User: What surface does this nanobody (VHH) cover on its target, a response regulator receiver domain-containing protein from Mucilaginibacter?

The target, possibly one domain of the protein, is: MPTTILFIEDNTDIRENTTELLELEGYQVITADNGTDGISMAKLHHPNLIISDVVMRGMDGFEVFELLLLDHNTRDIPFIFTSAMSERSHMEKALSIGYCNYLVKPYDDKDLFLIIEKVLGFPR

The starting binder is: QVQLQESGGGLVQAGGSLRLSCVASGRSIDHLLMVWFRQAPGKERKFVAAIVRKYTKYAESVKGRFTISRDNAKNTVHLQMNSLKPEDTAVYYCHSFDIATRANYWGKGTQVTVSS

Structure prediction before any mutation:
Amino acid sequence: MPTTILFIEDNTDIRENTTELLELEGYQVITADNGTDGISMAKLHHPNLIISDVVMRGMDGFEVFELLLLDHNTRDIPFIFTSAMSERSHMEKALSIGYCNYLVKPYDDKDLFLIIEKVLGFPR
Amino acid sequence: QVQLQESGGGLVQAGGSLRLSCVASGRSIDHLLMVWFRQAPGKERKFVAAIVRKYTKYAESVKGRFTISRDNAKNTVHLQMNSLKPEDTAVYYCHSFDIATRANYWGKGTQVTVSS
């Protein structure tokens, strides 16, 4: 069974392009374009990993993360935040709570794959 | 290492109120998911309420009657229990999940007894 990634991103171009990169690397990808649908997909599909943009309209990536933590069935799913450098205060917020799985846009494919492998516990 | 100490339990008549407290040490509650569980005699431990930062979740059986809150200055989480019923009788346990390390910690529990 291939590793399943839930990718939560409200920008259509980023969501489609990143999905293609992940699928070419051999991952199965489930997408959501907002935080509320992302939570529903996580509960329904139990992905091996969640990658979410921090800044989204409505529910942001921190809300998604924290709401999934509240549900025992999803709190153990590994989570990666992504954000643009211009959103520095949000990255500082993540670091202040001790959470280090964070990827700053723009990132290259290698950086994306390396953090995924680190979080999933794959050997280097 | 996180240590958790519950207090505030006791005997109360049905319809009454109690306020439970859980003091955490060794780690700021800003880094913890804090959870109340309860265990009635002969039953399995069951979820009551959880808080992480400003977000809360409640078991349906307590929603509208119980309120979970936190006091960062005292590194403490509270469970305000109103409109208590005999069915709420249990040992109440404080539990924490460390967001970064994923470690789990439990308190020793505090008894709540609701008489009719």

Model: It covers a helical stretch of the target bearing acidic E63 and E66 and hydrophobic F65, L67, L69 and L70. Beside it are R75 and D76 in a loop, I97 in another helix, and Y99 in the loop that follows. Numbering is sequential along each chain, not by an antibody scheme. The structures and binding effects here are computed estimates, not measurements.

User: The binder's I99, in CDR3, packs against the target's F65, L69 and Y99. Tell me whether I99→L affects binding.

Model: It seems to: predicted binding weakens, and the variant has no reliable placement on the target. Leucine is just as hydrophobic but branches farther from the backbone, a shape that may fit less well in this design.

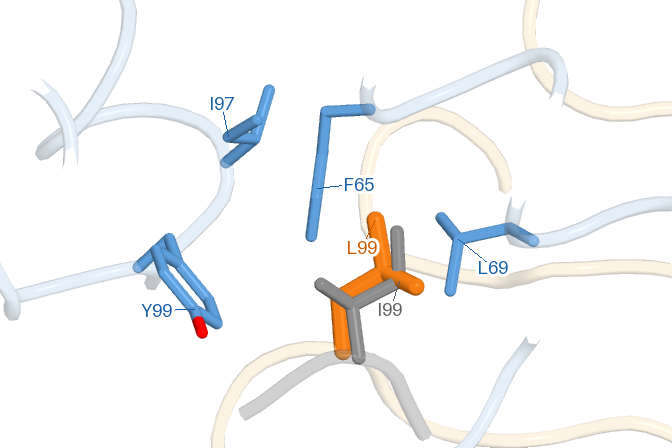
Binder I99→L beside target F65, L69, I97 and Y99, with the old side chain gray, the new one orange and target residues blue. Only one of the repeated predictions is pictured each time, with dashes for its possible hydrogen bonds; the discussion ignores those that don't recur across predictions.

User: In the binder's CDR2, R53 forms a salt bridge with target E66 and touches I97, while Y55 lies against target E63, E66 and L67. What are R53→L and Y55→I together likely to do to binding?

Model: Likely diminish it, and the pose becomes uncertain. Two aliphatic side chains offer no charge or hydrogen bond to the target's glutamates, though neither substitution can be blamed individually.

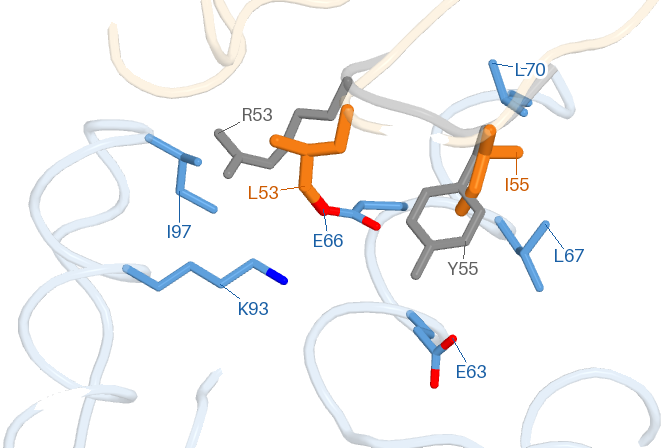
Binder R53→L and Y55→I with target E63, E66, L67, L70, K93 and I97.

User: The binder's H31, in CDR1, rests on target I97 and hydrogen-bonds to its backbone. How does H31→W affect the thermodynamic favourability of binding?

Model: It is predicted to go down, with no dependable pose. Tryptophan's larger double ring may be hard to accommodate here.

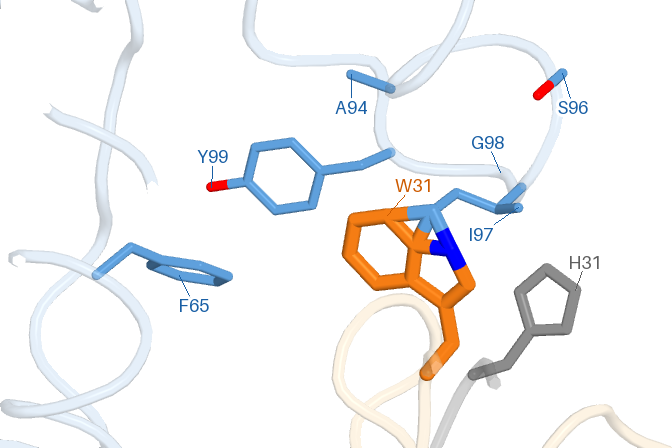
Binder H31→W near target F65, A94 and S96 through Y99.

User: Back at the binder's I99, against target F65, L69 and Y99, does I99→V make the binder stick better?

Model: No, modelled binding is worse and the placement is unclear. Valine is one carbon smaller and may fill the hydrophobic patch less fully in this design.

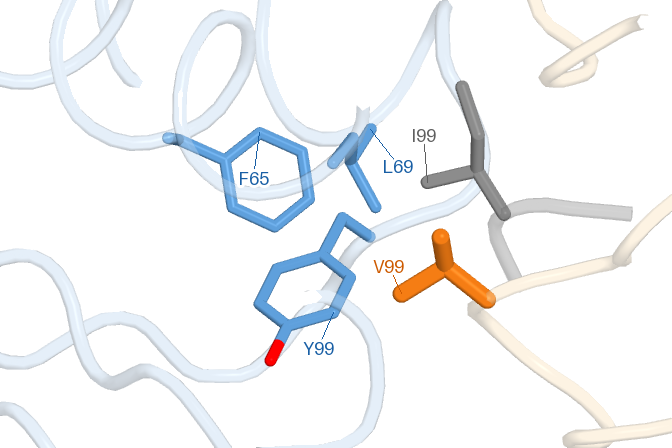
Binder I99→V with target F65, L69 and Y99.

User: The binder's F97, in CDR3, contacts target L69 and R75. Does F97→G make it a weaker binder?

Model: Yes, weaker in the prediction, with no settled pose. Glycine removes the ring that covers those residues and may also loosen the loop. The starting design remains the current lead.

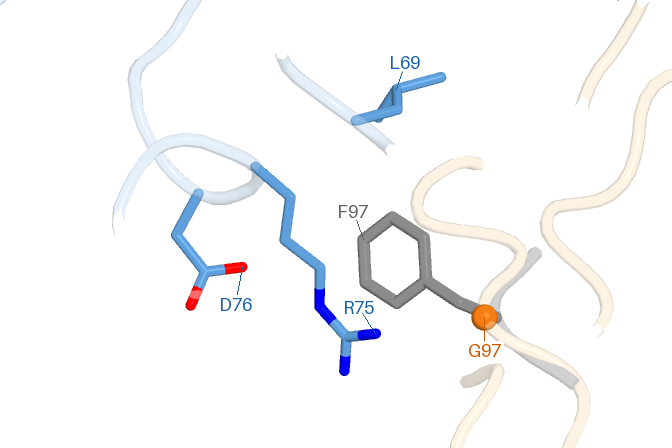
Binder F97→G, laid onto the earlier design's pose, with target L69, R75 and D76.

User: The binder's D30, in CDR1, only grazes target I97. Relative to the current lead, would D30→P be expected to raise or lower binding?

Model: Raise it, most likely, so this variant becomes the current lead. The proline makes no consistent target contact, but the binder's L32, L33 and V52 all gain packing against target L69. Binder Y55 stops packing against target E63, and binder F97 loses target R75. Proline restricts the backbone, so it may hold CDR1 in a shape that brings its neighbours onto the hydrophobic surface.

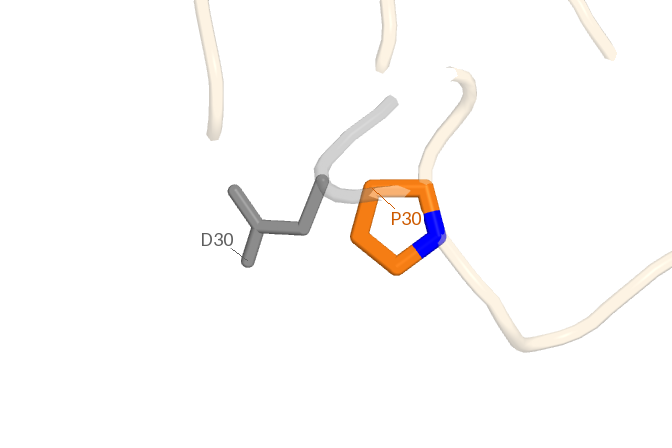
Binder D30→P, with no target residue close enough to be drawn.

User: With P30 in place, the binder's I51 in CDR2 brushes target L70, and its I99 still sits against target F65, L69 and Y99. Tell me whether I51→T with I99→L affects binding.

Model: It seems to: predicted binding weakens greatly, and no trustworthy pose emerges. A polar threonine could disturb the packing that supports CDR2, but the pair leaves each substitution's share unknown.

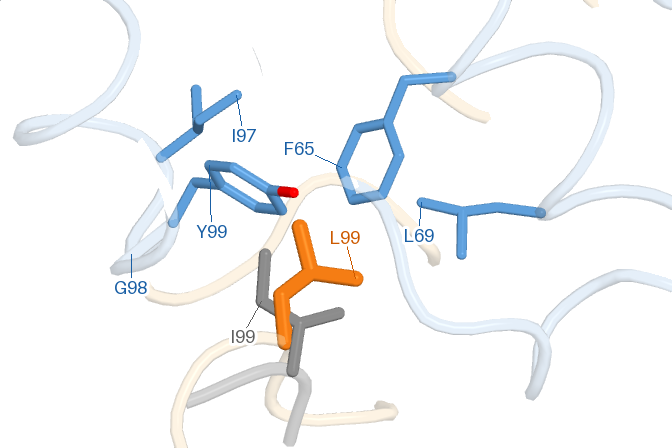
Binder I99→L, from the variant also carrying I51→T, with target F65, L69, I97, G98 and Y99.

User: The binder's R53 packs against target E66 and makes a salt bridge with it. What's R53→E likely to do to binding?

Model: Likely diminish it sharply, leaving the placement unresolved. Reversing the charge probably turns attraction to target E66 into repulsion.

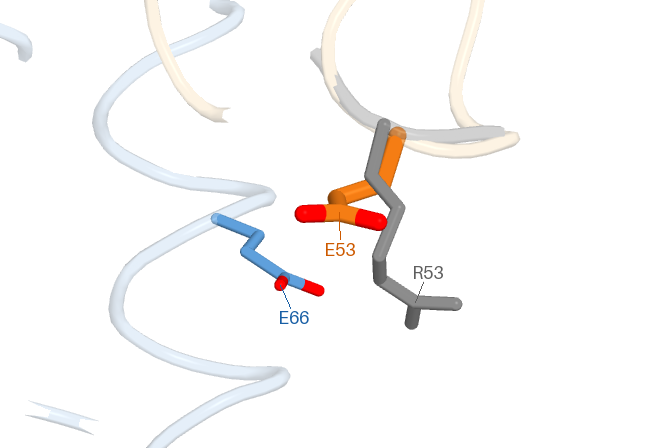
Binder R53→E, laid onto the earlier design's pose, with target E66.

User: The binder's L33, in CDR1, touches target L69 and R75. How does L33→Y affect the favourability of binding?

Model: It drops steeply in the prediction, and the pose is unreliable. A long, rigid ring with a hydroxyl may crowd a spot that suits a compact hydrophobic side chain.

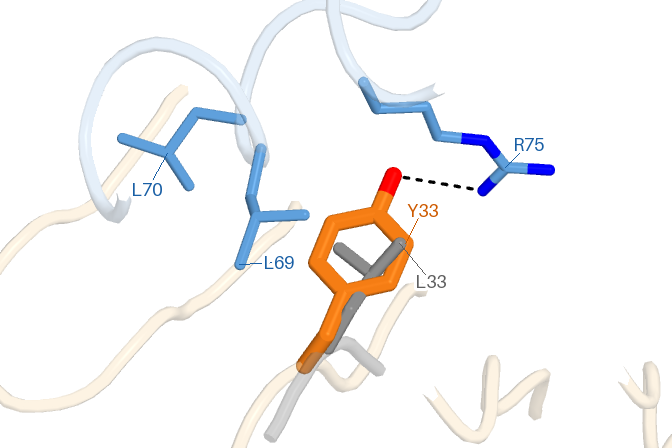
Binder L33→Y with target L69, L70 and R75.

User: Binder I51 skims target L70, and binder F97 lies against target L69. Do I51→V and F97→Y together make the binder stick better?

Model: No, predicted binding is far worse, with no clear placement. Both changes are conservative, one removing a carbon and the other adding a hydroxyl. Either less support under CDR2 or a polar group near target L69 could be responsible.

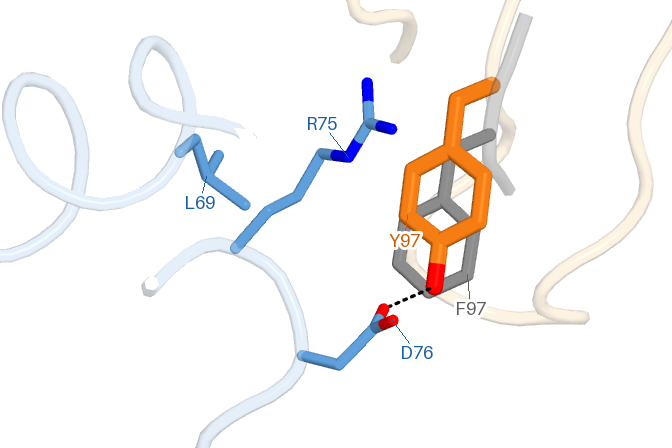
Binder F97→Y, from the variant also carrying I51→V, with target L69, R75 and D76.

User: In the current lead, binder Y55 hydrogen-bonds to target E63 and lies along E66 and L67. Does Y55→N make it a weaker binder?

Model: Yes, it is expected to be much weaker, and its pose is in doubt. Asparagine can form hydrogen bonds, but it probably lacks the reach and broad face that let tyrosine span this part of the helix.

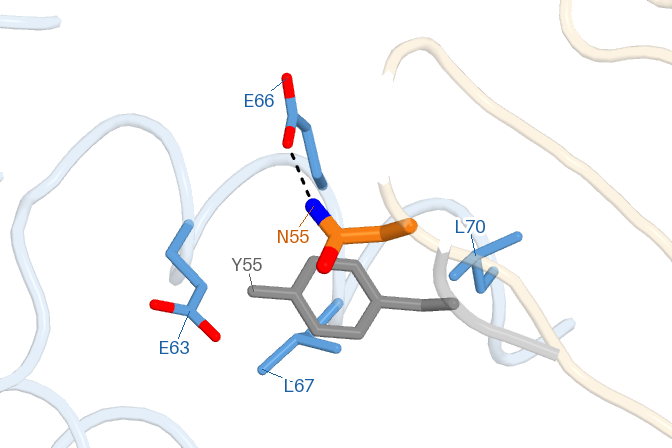
Binder Y55→N with target E63, E66, L67 and L70.

User: The binder's T56, in CDR2, has marginal contact with target L70, and its I99 meets target F65, L69 and Y99. Would T56→S with I99→V be expected to raise or lower binding?

Model: Neither; predicted binding stays about the same, and the current lead is kept. Serine still just grazes target L70, and valine retains all three of isoleucine's partners. Valine fares worse in the starting design, so P30 or the accompanying serine may make the smaller side chain tolerable.

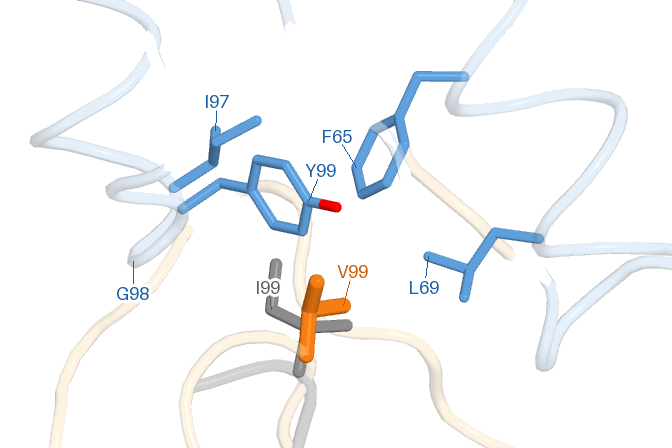
Binder I99→V, from the variant also carrying T56→S, with target F65, L69, I97, G98 and Y99.

User: Binder T56, then, still sits at the edge of target L70. Tell me whether T56→R affects binding.

Model: It seems to: modelled binding weakens severely, with no credible pose. So slight a contact does little to explain this, though a long, charged side chain may be awkward near a leucine.

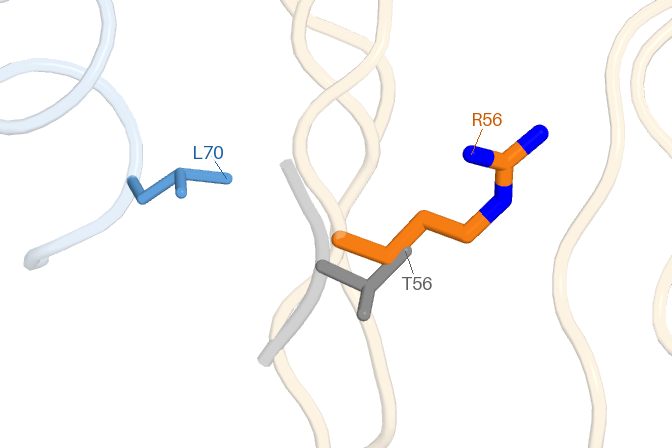
Binder T56→R with target L70.

User: The binder's V52, in CDR2, nestles against target E66, L69 and L70. What's V52→P likely to do to binding?

Model: Likely diminish it greatly, and the placement becomes uncertain. Proline removes a backbone NH and constrains the chain, which could distort CDR2 right where it meets the helix.

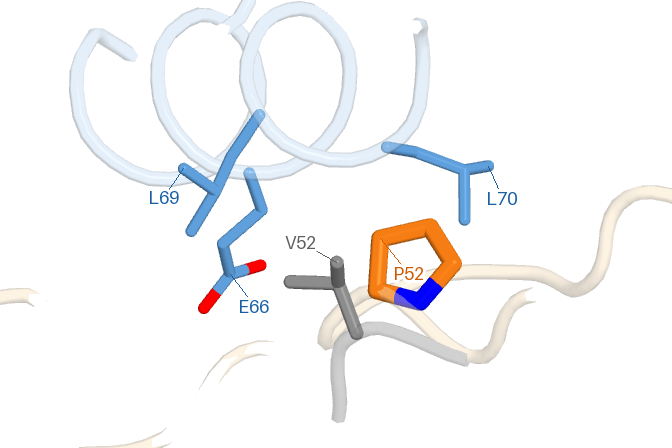
Binder V52→P, laid onto the earlier design's pose, with target E66, L69 and L70.

User: Again take binder T56, brushing target L70, and binder I99, against target F65, L69 and Y99. How does T56→S with I99→T affect the favourability of binding?

Model: It is predicted to go down, although both positions keep their contacts. This variant differs from the serine-and-valine one only at binder position 99, where a hydroxyl replaces a methyl. That suggests the patch favors a nonpolar side chain over a polar one of similar shape.

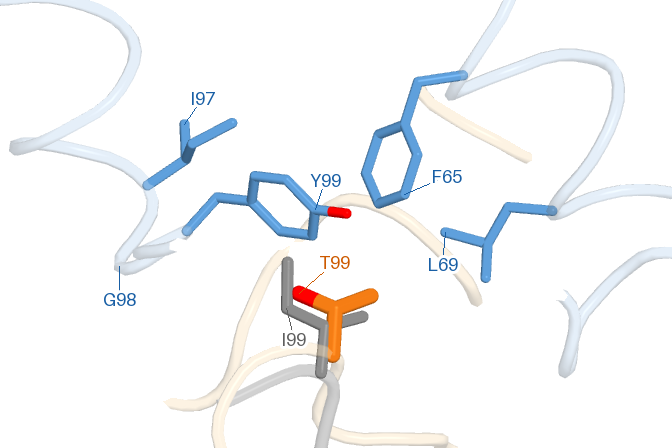
Binder I99→T, from the variant also carrying T56→S, with target F65, L69, I97, G98 and Y99.

User: The binder's R102, in CDR3, makes a salt bridge with target D76 and a hydrogen bond to its backbone. Does R102→E make the binder stick better?

Model: No, computed binding is far worse, with no dependable placement. Glutamate cannot donate that hydrogen bond and would probably repel the aspartate.

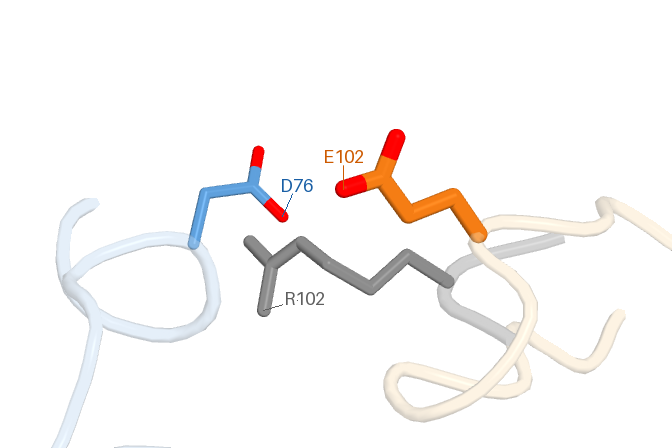
Binder R102→E, laid onto the earlier design's pose, with target D76.

User: The binder's T101, also in CDR3, has no lasting contact with the target. Does T101→S make it a weaker binder?

Model: Yes, weaker by prediction, and the pose is unclear. The contacts don't explain this; threonine's methyl may help shape the loop.

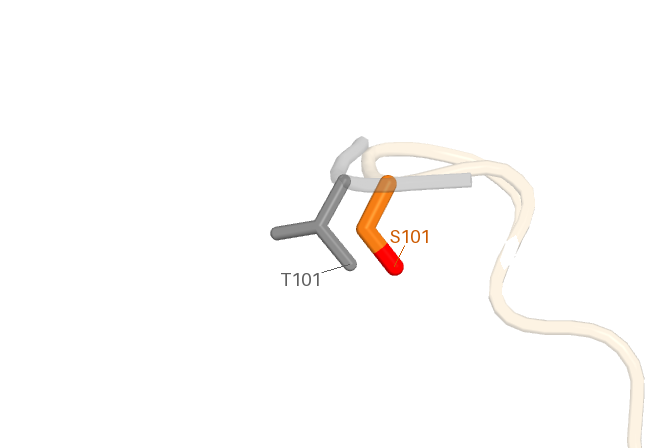
Binder T101→S, with no target residue close enough to be drawn.

User: In the current lead, binder H31 no longer touches the target consistently, and binder A100, in CDR3, lightly touches target G98. Would H31→F with A100→S be expected to raise or lower binding?

Model: Raise it, most likely, and both are carried into the current lead. The serine hydrogen-bonds to the backbone of target G98, while the phenylalanine has no regular target contact. Elsewhere, binder I29 gains packing against target I97, and binder F97 regains target R75. The new hydrogen bond is a plausible contributor, but the phenylalanine could also be reshaping CDR1, so neither gets sole credit.

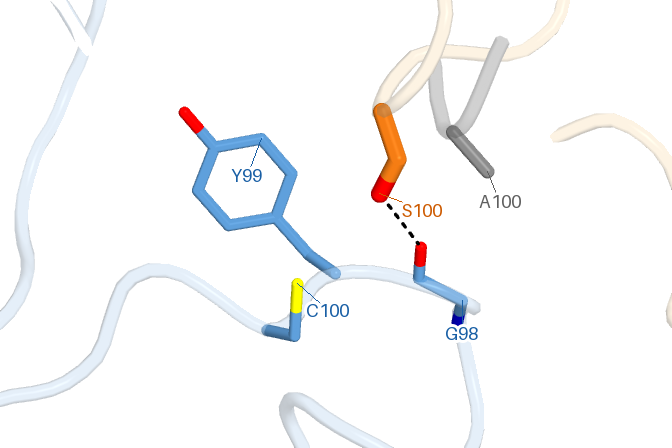
Binder A100→S, from the variant also carrying H31→F, with target G98, Y99 and C100.

User: Binder I99 now packs against target I97 as well as F65, L69 and Y99. Tell me whether I99→L affects binding here.

Model: It seems to: predicted binding improves, and this variant becomes the current lead. Leucine touches the same residues, so the contacts alone don't explain the gain. The same substitution fares worse in the starting design and far worse alongside I51→T. The changes accumulated in CDR1 and CDR3 may position the loop so that leucine's shape now fits.

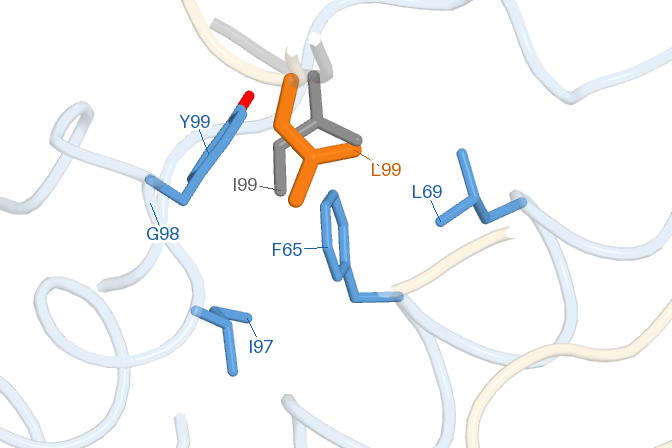
Binder I99→L with target F65, L69, I97, G98 and Y99.

User: Which design is best overall?

Model: That last variant, carrying D30→P, H31→F, I99→L and A100→S. It is predicted to bind far better than the start, with moderate confidence in its modelled interface.

Its sequence is: QVQLQESGGGLVQAGGSLRLSCVASGRSIPFLLMVWFRQAPGKERKFVAAIVRKYTKYAESVKGRFTISRDNAKNTVHLQMNSLKPEDTAVYYCHSFDLSTRANYWGKGTQVTVSS

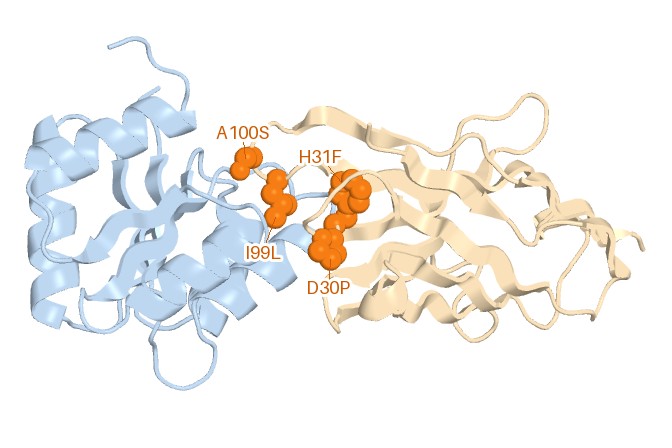
The whole final complex, with the target pale blue, the binder pale orange and side chains that differ from the start as orange spheres.

User: What does this target want from a binder?

Model: The predictions favor hydrophobic cover for the target's F65, L69, L70 and I97, supplied by the binder's I29, L32, L33, V52, F97 and L99. Binder position 99 does best with a nonpolar side chain, and which one depends on the surrounding design.

Around that core, they favor positive charges facing the target's acids: binder R53 with E66, R102 with D76 and, though its role is untested, K57 with D71. Binder Y55 provides a ring along the helix and a hydrogen bond to target E63. Proline at binder position 30 is favored, as is F31 together with S100, whose hydroxyl reaches the backbone of target G98.

On the binder, the predictions argue against acids at 53 or 102, proline at 52, shrinking Y55 or F97, and bulky replacements such as tyrosine at 33, arginine at 56 or, in the starting design, tryptophan at 31. They also favor keeping T101 and, less certainly, I51, even though these make little or no contact with the target.